# Side-chain swaps in a minibinder against ribonuclease C2

The binder covered a surface of guanyl-specific ribonuclease C2 from Aspergillus clavatus that consisted mostly of loops, with a glutamate and an arginine contributed by strands. The 90-residue binder met this surface with its first and second helices. All structures and binding outcomes described here were computed rather than measured.

Target sequence: DCDYTCGSHCYSASAVSDAQSAGYQLYSAGQSVGRSRYPHQYRNYEGFNFPVSGNYYEWPILSSGSTYNGGSPGADRVVFNDNDELAGLITHTGASGNGFVACSGW

Starting binder sequence: NLMIKMIKVFIINTTIATLQFIRQILFVMIDILQKEQSKYKKGGKKYEKLEKKIKTHQKMVFVIDYTKTKLDEKGEKLDKQIERMLKAMQ

In silico complex, binder last:
Amino acid sequence: DCDYTCGSHCYSASAVSDAQSAGYQLYSAGQSVGRSRYPHQYRNYEGFNFPVSGNYYEWPILSSGSTYNGGSPGADRVVFNDNDELAGLITHTGASGNGFVACSGW
Amino acid sequence: NLMIKMIKVFIINTTIATLQFIRQILFVMIDILQKEQSKYKKGGKKYEKLEKKIKTHQKMVFVIDYTKTKLDEKGEKLDKQIERMLKAMQ
């Protein structure tokens, strides 16, 4: 059973929590990984109605269940704020144009 | 063939770094436009003119984010090919 769905990718609440924790750990240390240096600022220009406020950061979440550690980020992102609160999940999958669309479940 | 792939990786890395820099510039430009927009009544002519400019800059950020994701995918494929070629040389 999927707590969140991004395109055809199913994520449990624990998978999202684990991804968020890994991303926030790097954020809080002022560190990043990968060619595109995740986590990095996400400005919410798409206008998603996140249930939490603050500055947002995007971090890859991998359908394989592995923690992102560089390489291809895939299409899906966990978005968290300055206080390690989950804002939501977004994905390039199914987005018209070049932005994100909201994953389901949040 | 190995050297060509390594050159492609260098170009991808440089391109992504440049796009990240431009992305930060776009954030600043959008912030400035939004600050100026806040001086005007929502729905007024000046407000809407600035809204169009803001949206155009935001579209540029969307293109950058998508492009970086695709370049990351290409870079990883090349990384794996390079790794296989190096192992084959043992």
């Amino acid at each position: 059973d999927c707590d969140y769905t991004c395109g055809s990718h199913c994520y449990s609440a624990s998978a999202v929590s684990d991804a968020q924790s890994a991303g926030y750990q790097l954020y809080s240390a002022g560190q990043s990984v990968g060619r595109s240096r995740y986590p990095h600022q996400y400005r919410n220009y798409e206008g998603f109605n996140f249930p939490v406020s603050g500055n947002y950061y995007e971090w890859p979440i991998l359908s394989s269940g592995s923690t992102y550690n560089g390489g291809s980020p895939g299409a899906d992102r966990v978005v968290f704020n300055d206080n390690d609160e989950l804002a939501g999940l977004i994905t390039h999958t199914g987005a018209s144009g070049n932005g994100f669309v909201a994953c389901s479940g949040w | 063939n190995l050297m060509i792939k390594m050159i492609k990786v260098f170009i991808i890395n440089t391109t992504i770094a440049t796009l990240q820099f431009i992305r930060q510039i776009l954030f600043v430009m959008i912030d400035i436009l939004q600050k100026e927009q806040s001086k005007y009544k929502k729905g007024g002519k000046k407000y809407e003119k600035l809204e169009k400019k803001i949206k155009t800059h935001q579209k540029m950020v969307f293109v950058i984010d998508y492009t970086k994701t695709k370049l990351d995918e290409k870079g990883e494929k090349l990384d794996k090919q390079i790794e296989r070629m190096l192992k084959a040389m043992q």

Each variant was made from the best design so far and ranked against it. All swaps were in the binder.

## Val63Lys

The Val63Lys variant, set against the starting design, was predicted to be a slightly stronger binder. Both side chains at this helix 2 position rested against the target's Asn98. Lysine may have suited that polar neighbor better, although the contact itself did not change. The swap was carried forward.

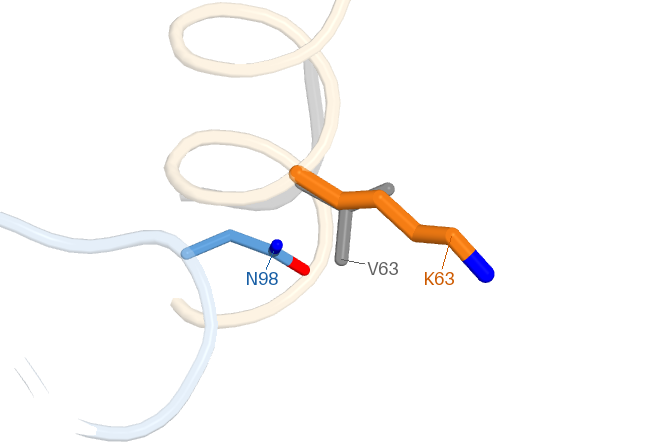
Val63Lys beside target Asn98, with the old side chain in gray, the new one in orange and target residues in blue. Each close-up shows one of several predicted models, with close polar atoms joined by dashes; the text counts only contacts that most of the models share.

## Phe62Lys

Following Phe62Lys, the binder was expected to hold the target less tightly. The helix 2 phenylalanine had lain against target Tyr45, Glu46, Asn98 and Gly99, whereas lysine reached only Tyr45 and Glu46. New contacts elsewhere did not compensate, suggesting that a charged group fitted this patch poorly despite the nearby glutamate. Phe62 was retained.

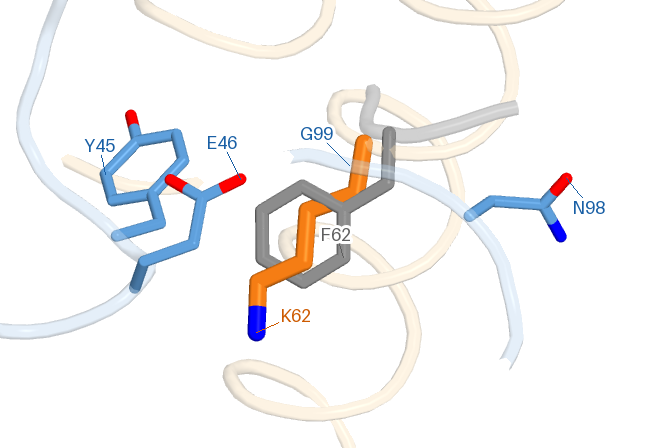
Phe62Lys with target Tyr45, Glu46, Asn98 and Gly99.

## Gln58Met, Lys63Met and Glu76Asp

For Gln58Met, Lys63Met and Glu76Asp, all in helix 2, the computed verdict was a greatly impaired binder. Met58 still met target Tyr45, Met63 only grazed target Asn98, and Asp76 lacked the glutamate's hydrogen bond to the backbone of target Ser72. The binder's Phe27, Val61 and Phe62 all lost contact with Tyr45, although its Gln34 gained a hydrogen bond there. Loss of this hydrophobic cover may explain the result, but no single swap could be blamed. None was kept.

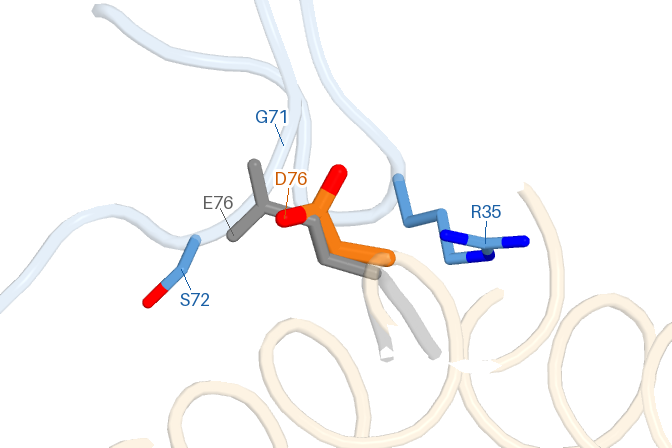
Glu76Asp with target Arg35, Gly71 and Ser72.

## Phe27Glu

Adding Phe27Glu was predicted to make binding far weaker. The helix 1 phenylalanine had sat against target Gln41, Arg43 and Tyr45. The variant could not be placed reliably on the target, so its contacts were unknown. Glutamate can pair with arginine, but this site apparently needed a broad nonpolar surface instead. Phe27 stayed.

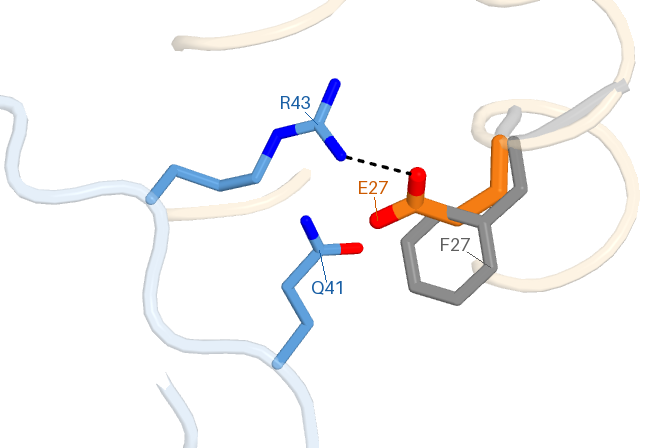
Phe27Glu near target Gln41 and Arg43, with the old binder laid onto the new pose.

## Phe62Leu

Phe62Leu, placed in the best design so far, seemed inconsequential for predicted binding. Leucine kept the contacts with target Glu46 and Gly99 and gave up those with Tyr45 and Asn98, while binder Thr69 gained a hydrogen bond to target His92. Alongside the lysine result, this suggested that hydrophobic character mattered more here than an aromatic ring. The swap was not adopted.

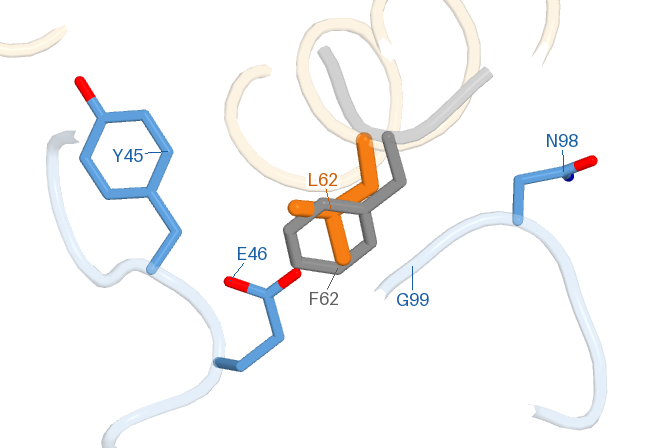
Phe62Leu with target Tyr45, Glu46, Asn98 and Gly99.

## Val9Gln

In the Val9Gln variant, modelled binding was slightly stronger than in the best design so far. This helix 1 position lay at the rim of the interface, where either residue only brushed target Arg35. The contacts did not explain the gain. Gln9 was carried forward with Lys63.

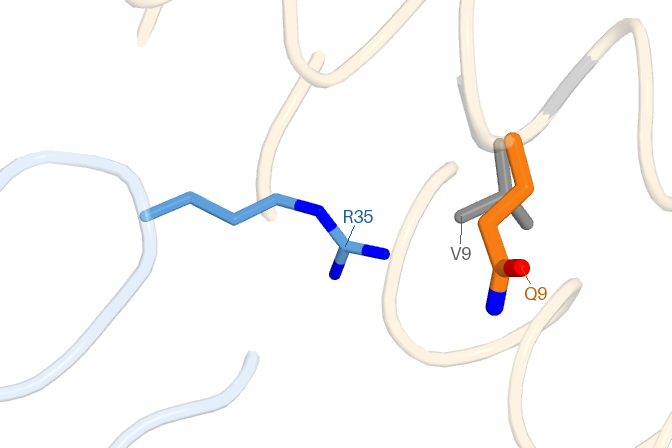
Val9Gln beside target Arg35.

## Thr69His

The Thr69His variant was predicted to be a weaker binder than the best design so far. The helix 2 threonine had hydrogen-bonded to target Arg77 and leaned on His92. Histidine still met His92 and added target Ala75, but its hydrogen bond went to the backbone of target Gly74. Binder Tyr66 also lost contact with His92, so the larger ring may have crowded a site suited to a small hydroxyl-bearing residue. Thr69 was retained.

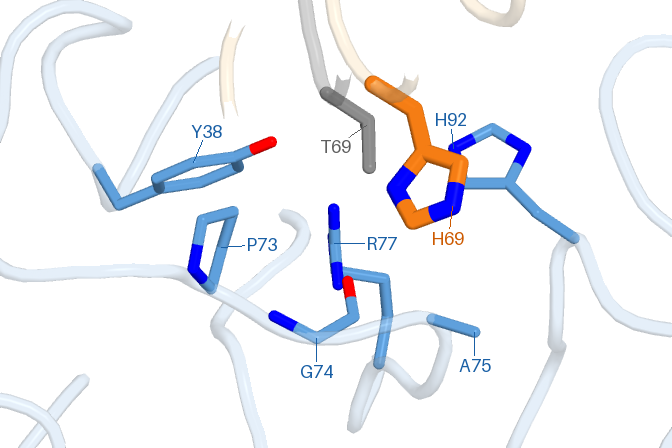
Thr69His among target Tyr38, Pro73, Gly74, Ala75, Arg77 and His92.

## Gln9Lys

Following Gln9Lys, the binder was expected to hold the target about as tightly as before. Lysine brought a positive charge near target Arg35, which glutamine had scarcely reached. Any repulsion may have been mild at the rim, or offset by a new hydrogen bond from the backbone of binder Gly75 to that arginine. Gln9 remained.

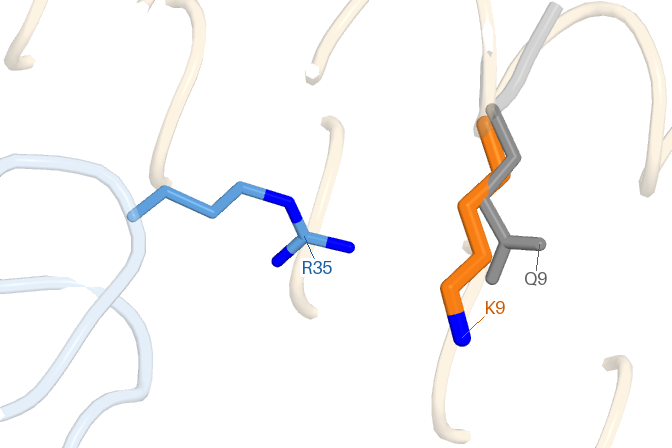
Gln9Lys beside target Arg35.

## Gln9Val, Tyr66Gly and Lys68Thr

For Gln9Val, Tyr66Gly and Lys68Thr together, the prediction was an impaired binder. Binder positions 9 and 68 made only glancing contacts before and after. Tyr66 in helix 2, however, had covered target His92 and Asn98, and glycine left just a trace of the Asn98 contact. Losing the ring and placing flexible glycine in a helix was a plausible cause, though this variant did not isolate it. The set was dropped.

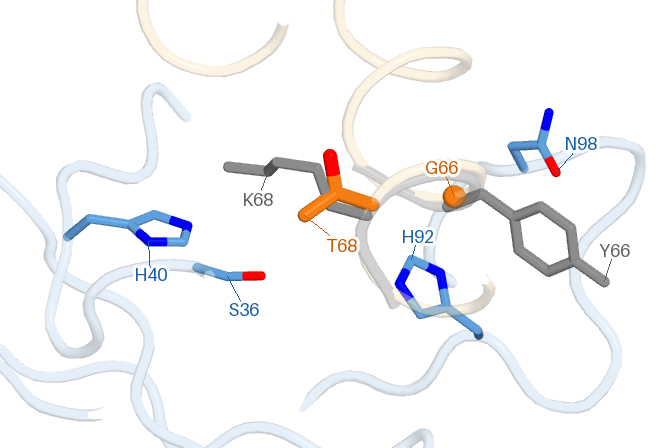
Tyr66Gly and Lys68Thr with target Ser36, His40, His92 and Asn98.

## Gly75Trp

Adding Gly75Trp was computed to weaken binding. The helix 2 glycine had hardly met target Arg35, whereas tryptophan pressed against it. That arginine lost its hydrogen bond to binder Asn13 and its salt bridge to Asp79, pairing instead with the binder's Asp72 and Glu76. Glu76 also released the backbone of target Ser72. The bulky ring appeared to force a less favorable polar network, and Gly75 was kept.

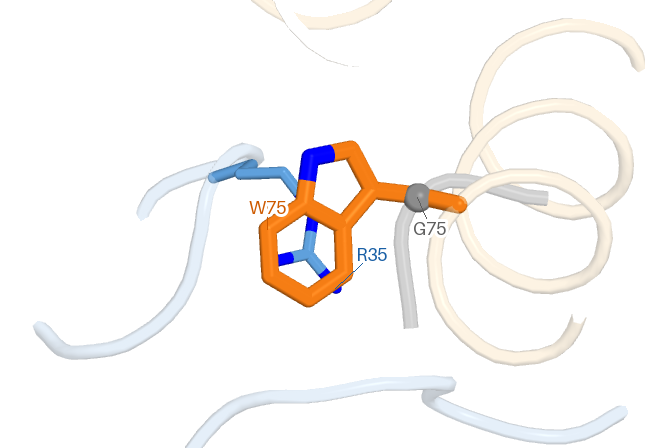
Gly75Trp beside target Arg35.

## Gln9Val, Ile16Val and Glu76Asp

Gln9Val, Ile16Val and Glu76Asp, placed together in the best design so far, seemed slightly favorable to predicted binding. In helix 1, position 9 still skimmed target Arg35, and Val16 rested on it as isoleucine had. This time Asp76 preserved the contacts with target Gly71 and Ser72, including the backbone hydrogen bond. Binder Thr69 gained a hydrogen bond to target His92, but the benefit could not be assigned to any one swap. All three were carried forward, returning position 9 to valine.

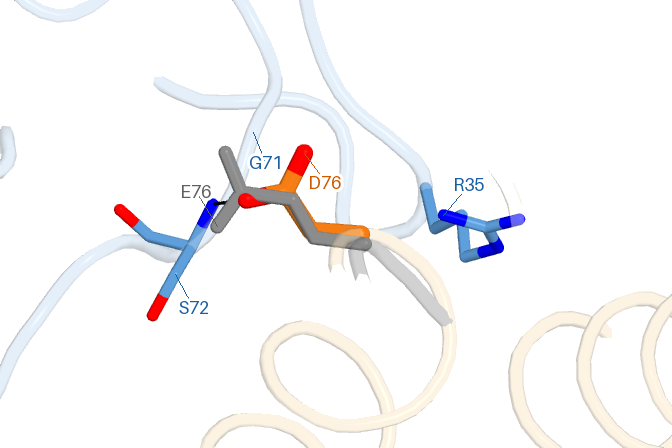
Glu76Asp with target Arg35, Gly71 and Ser72.

## Phe27Trp, Ile30Leu and Thr69Met

In the variant combining Phe27Trp, Ile30Leu and Thr69Met, modelled binding was far weaker. In helix 1, Trp27 still met target Arg43 and Tyr45, and Leu30 still met Tyr45. Met69 stayed against target His92 but lacked threonine's hydrogen bonds to it and to Arg77. Binder Arg23 also lost its salt bridge with target Glu58 and its hydrogen bond to the Gln41 backbone, bonding to target His40 instead. These polar losses probably contributed, although the swaps were not separated. None was retained.

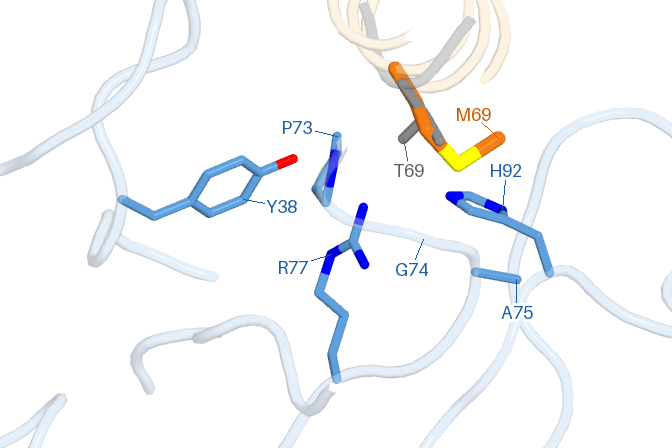
Thr69Met among target Tyr38, Pro73, Gly74, Ala75, Arg77 and His92.

## Gln58Trp

The Gln58Trp variant, set against the best design so far, was a far weaker predicted binder. Tryptophan kept glutamine's contact with target Tyr45 and extended to Arg43. However, binder Phe27 lost contact with Tyr45, and binder Arg23 lost its hydrogen bond to the target's Gln41 backbone. The large ring seemed to gain its own contact at the expense of more useful ones. Gln58 stayed.

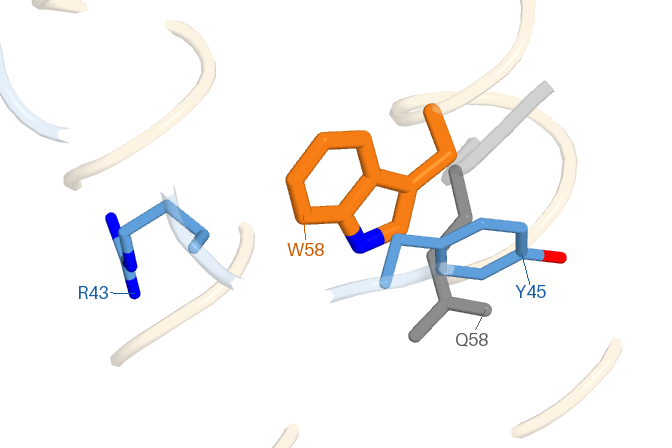
Gln58Trp with target Arg43 and Tyr45.

## Phe27Glu, Phe62Tyr and Asp76Thr

Following Phe27Glu, Phe62Tyr and Asp76Thr, the binder was expected to hold the target far less tightly. Both phenylalanines had contacted target Tyr45, and the aspartate had bonded to target Ser72. No dependable arrangement of the new complex emerged. Phe27Glu alone had behaved the same way and was probably sufficient, so little could be inferred about the other swaps. All were discarded.

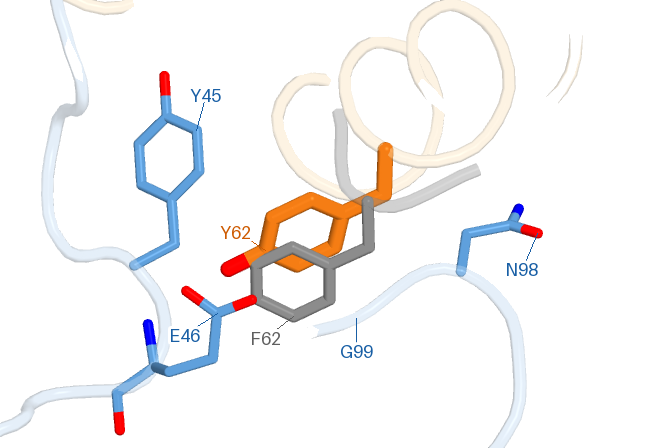
Phe62Tyr with target Tyr45, Glu46, Asn98 and Gly99.

## Phe62Met

For Phe62Met, the computed verdict was a roughly equivalent binder. Methionine lay against target Tyr45 and Glu46 but no longer against Asn98 or Gly99. Lysine had reached the same residues and fared worse, which again pointed to a preference for a nonpolar side chain. Phe62 remained.

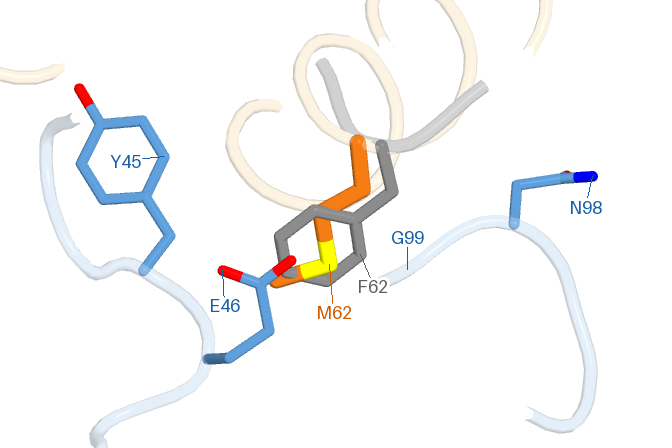
Phe62Met with target Tyr45, Glu46, Asn98 and Gly99.

## Asn13Leu, Ile30Tyr and Phe62Gln

Adding Asn13Leu, Ile30Tyr and Phe62Gln was predicted to make binding much weaker. Leu13 in helix 1 could not replace asparagine's hydrogen bond to target Arg35, while Tyr30 maintained the contact with target Tyr45. Gln62 hydrogen-bonded to target Glu46 but withdrew from Tyr45 and Asn98. Both a lost polar partner and a lost hydrophobic surface may have mattered, in unknown proportions. The set was not kept.

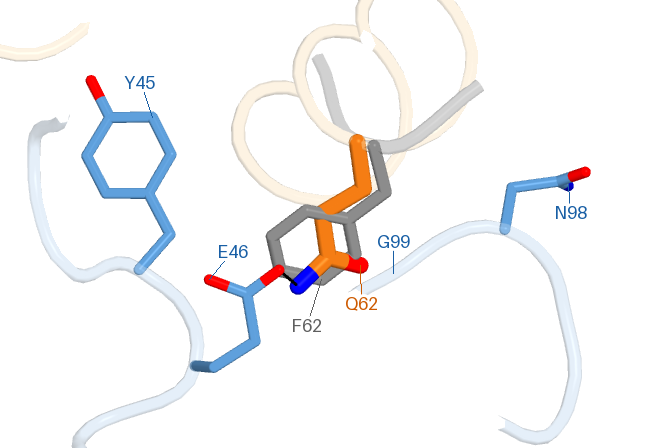
Phe62Gln with target Tyr45, Glu46, Asn98 and Gly99.

## Gln20Trp

Gln20Trp seemed slightly unfavorable to predicted binding. The helix 1 glutamine had rested on target Ser36, whereas tryptophan lay against target Arg37 and His40. The salt bridge from binder Arg23 to target Glu58 disappeared, as did the hydrogen bond from binder Thr69 to target His92. The new packing may have only partly repaid those losses. Gln20 was retained.

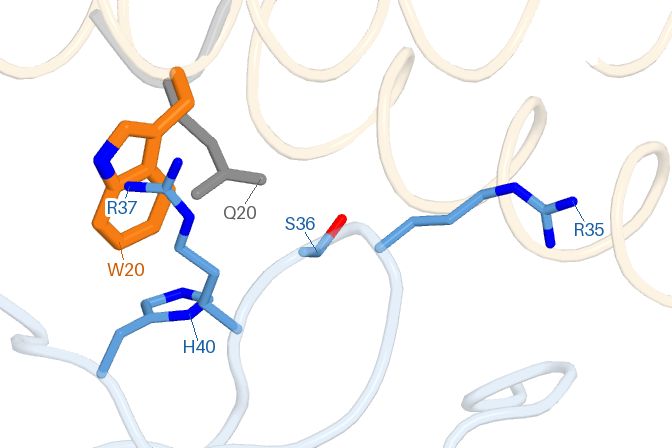
Gln20Trp with target Arg35, Ser36, Arg37 and His40.

## Lys68Thr

In the Lys68Thr variant, modelled binding was slightly stronger than in the best design so far. The helix 2 lysine had grazed target Ser36 and His40, and threonine grazed only Ser36. Binder Gln20 gained a hydrogen bond to Ser36, while binder Thr69 lost its bond to target His92, so the contacts gave no clear explanation. The result made Tyr66Gly a likelier cause of the earlier loss in the variant containing both swaps. Thr68 was kept.

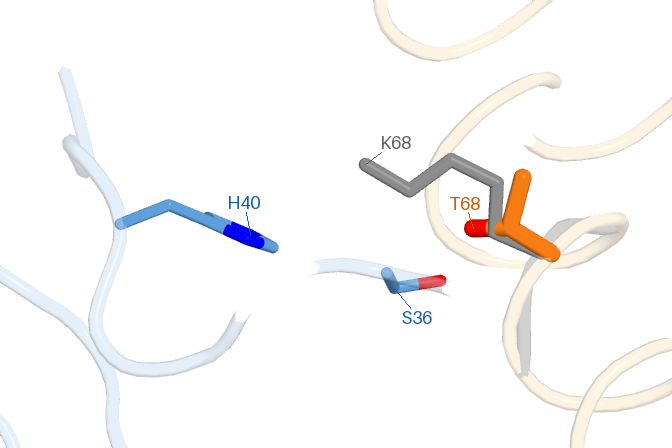
Lys68Thr with target Ser36 and His40.

## The design with Ile16Val, Val63Lys, Lys68Thr and Glu76Asp

The best design overall differed from the start by Ile16Val, Val63Lys, Lys68Thr and Glu76Asp. Although each accepted step was slight, it ranked far above the start in predicted binding, and its interface was modelled with confidence.

Final binder sequence: NLMIKMIKVFIINTTVATLQFIRQILFVMIDILQKEQSKYKKGGKKYEKLEKKIKTHQKMVFKIDYTTTKLDEKGDKLDKQIERMLKAMQ

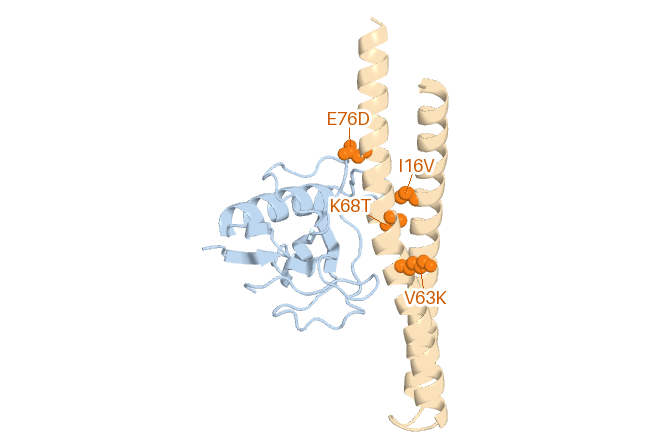
The final complex, with the target in pale blue, the binder in pale orange and side chains that differ from the start as orange spheres.

## What the target favored in a binder

The predictions favored a largely hydrophobic cover over target Tyr45, formed by the binder's Phe27, Ile30, Val61 and Phe62 together with Gln58. Phenylalanine was strongly preferred to glutamate at position 27, as was glutamine to tryptophan at 58. Position 62 accepted phenylalanine, leucine or methionine, but fared worse with lysine. Binder Tyr66 probably contributed by covering target His92 and Asn98.

Elsewhere, the favored designs matched polar groups. Binder Arg23 paired with target Glu58 and the Gln41 backbone, the small Thr69 hydrogen-bonded to target Arg77, and Asn13 and Asp79 held target Arg35. An acidic residue at binder position 76 bonded to the backbone of target Ser72. Of these roles, only that of Thr69 was probed by a single swap. Lysine at binder position 63 and threonine at 68 each gave a small predicted gain.

The predictions argued against charge at binder positions 27 and 62, and against bulky rings at 58, 69, 75 and, more mildly, 20. Those rings made new contacts, but each also disturbed existing ones, and predicted binding fell.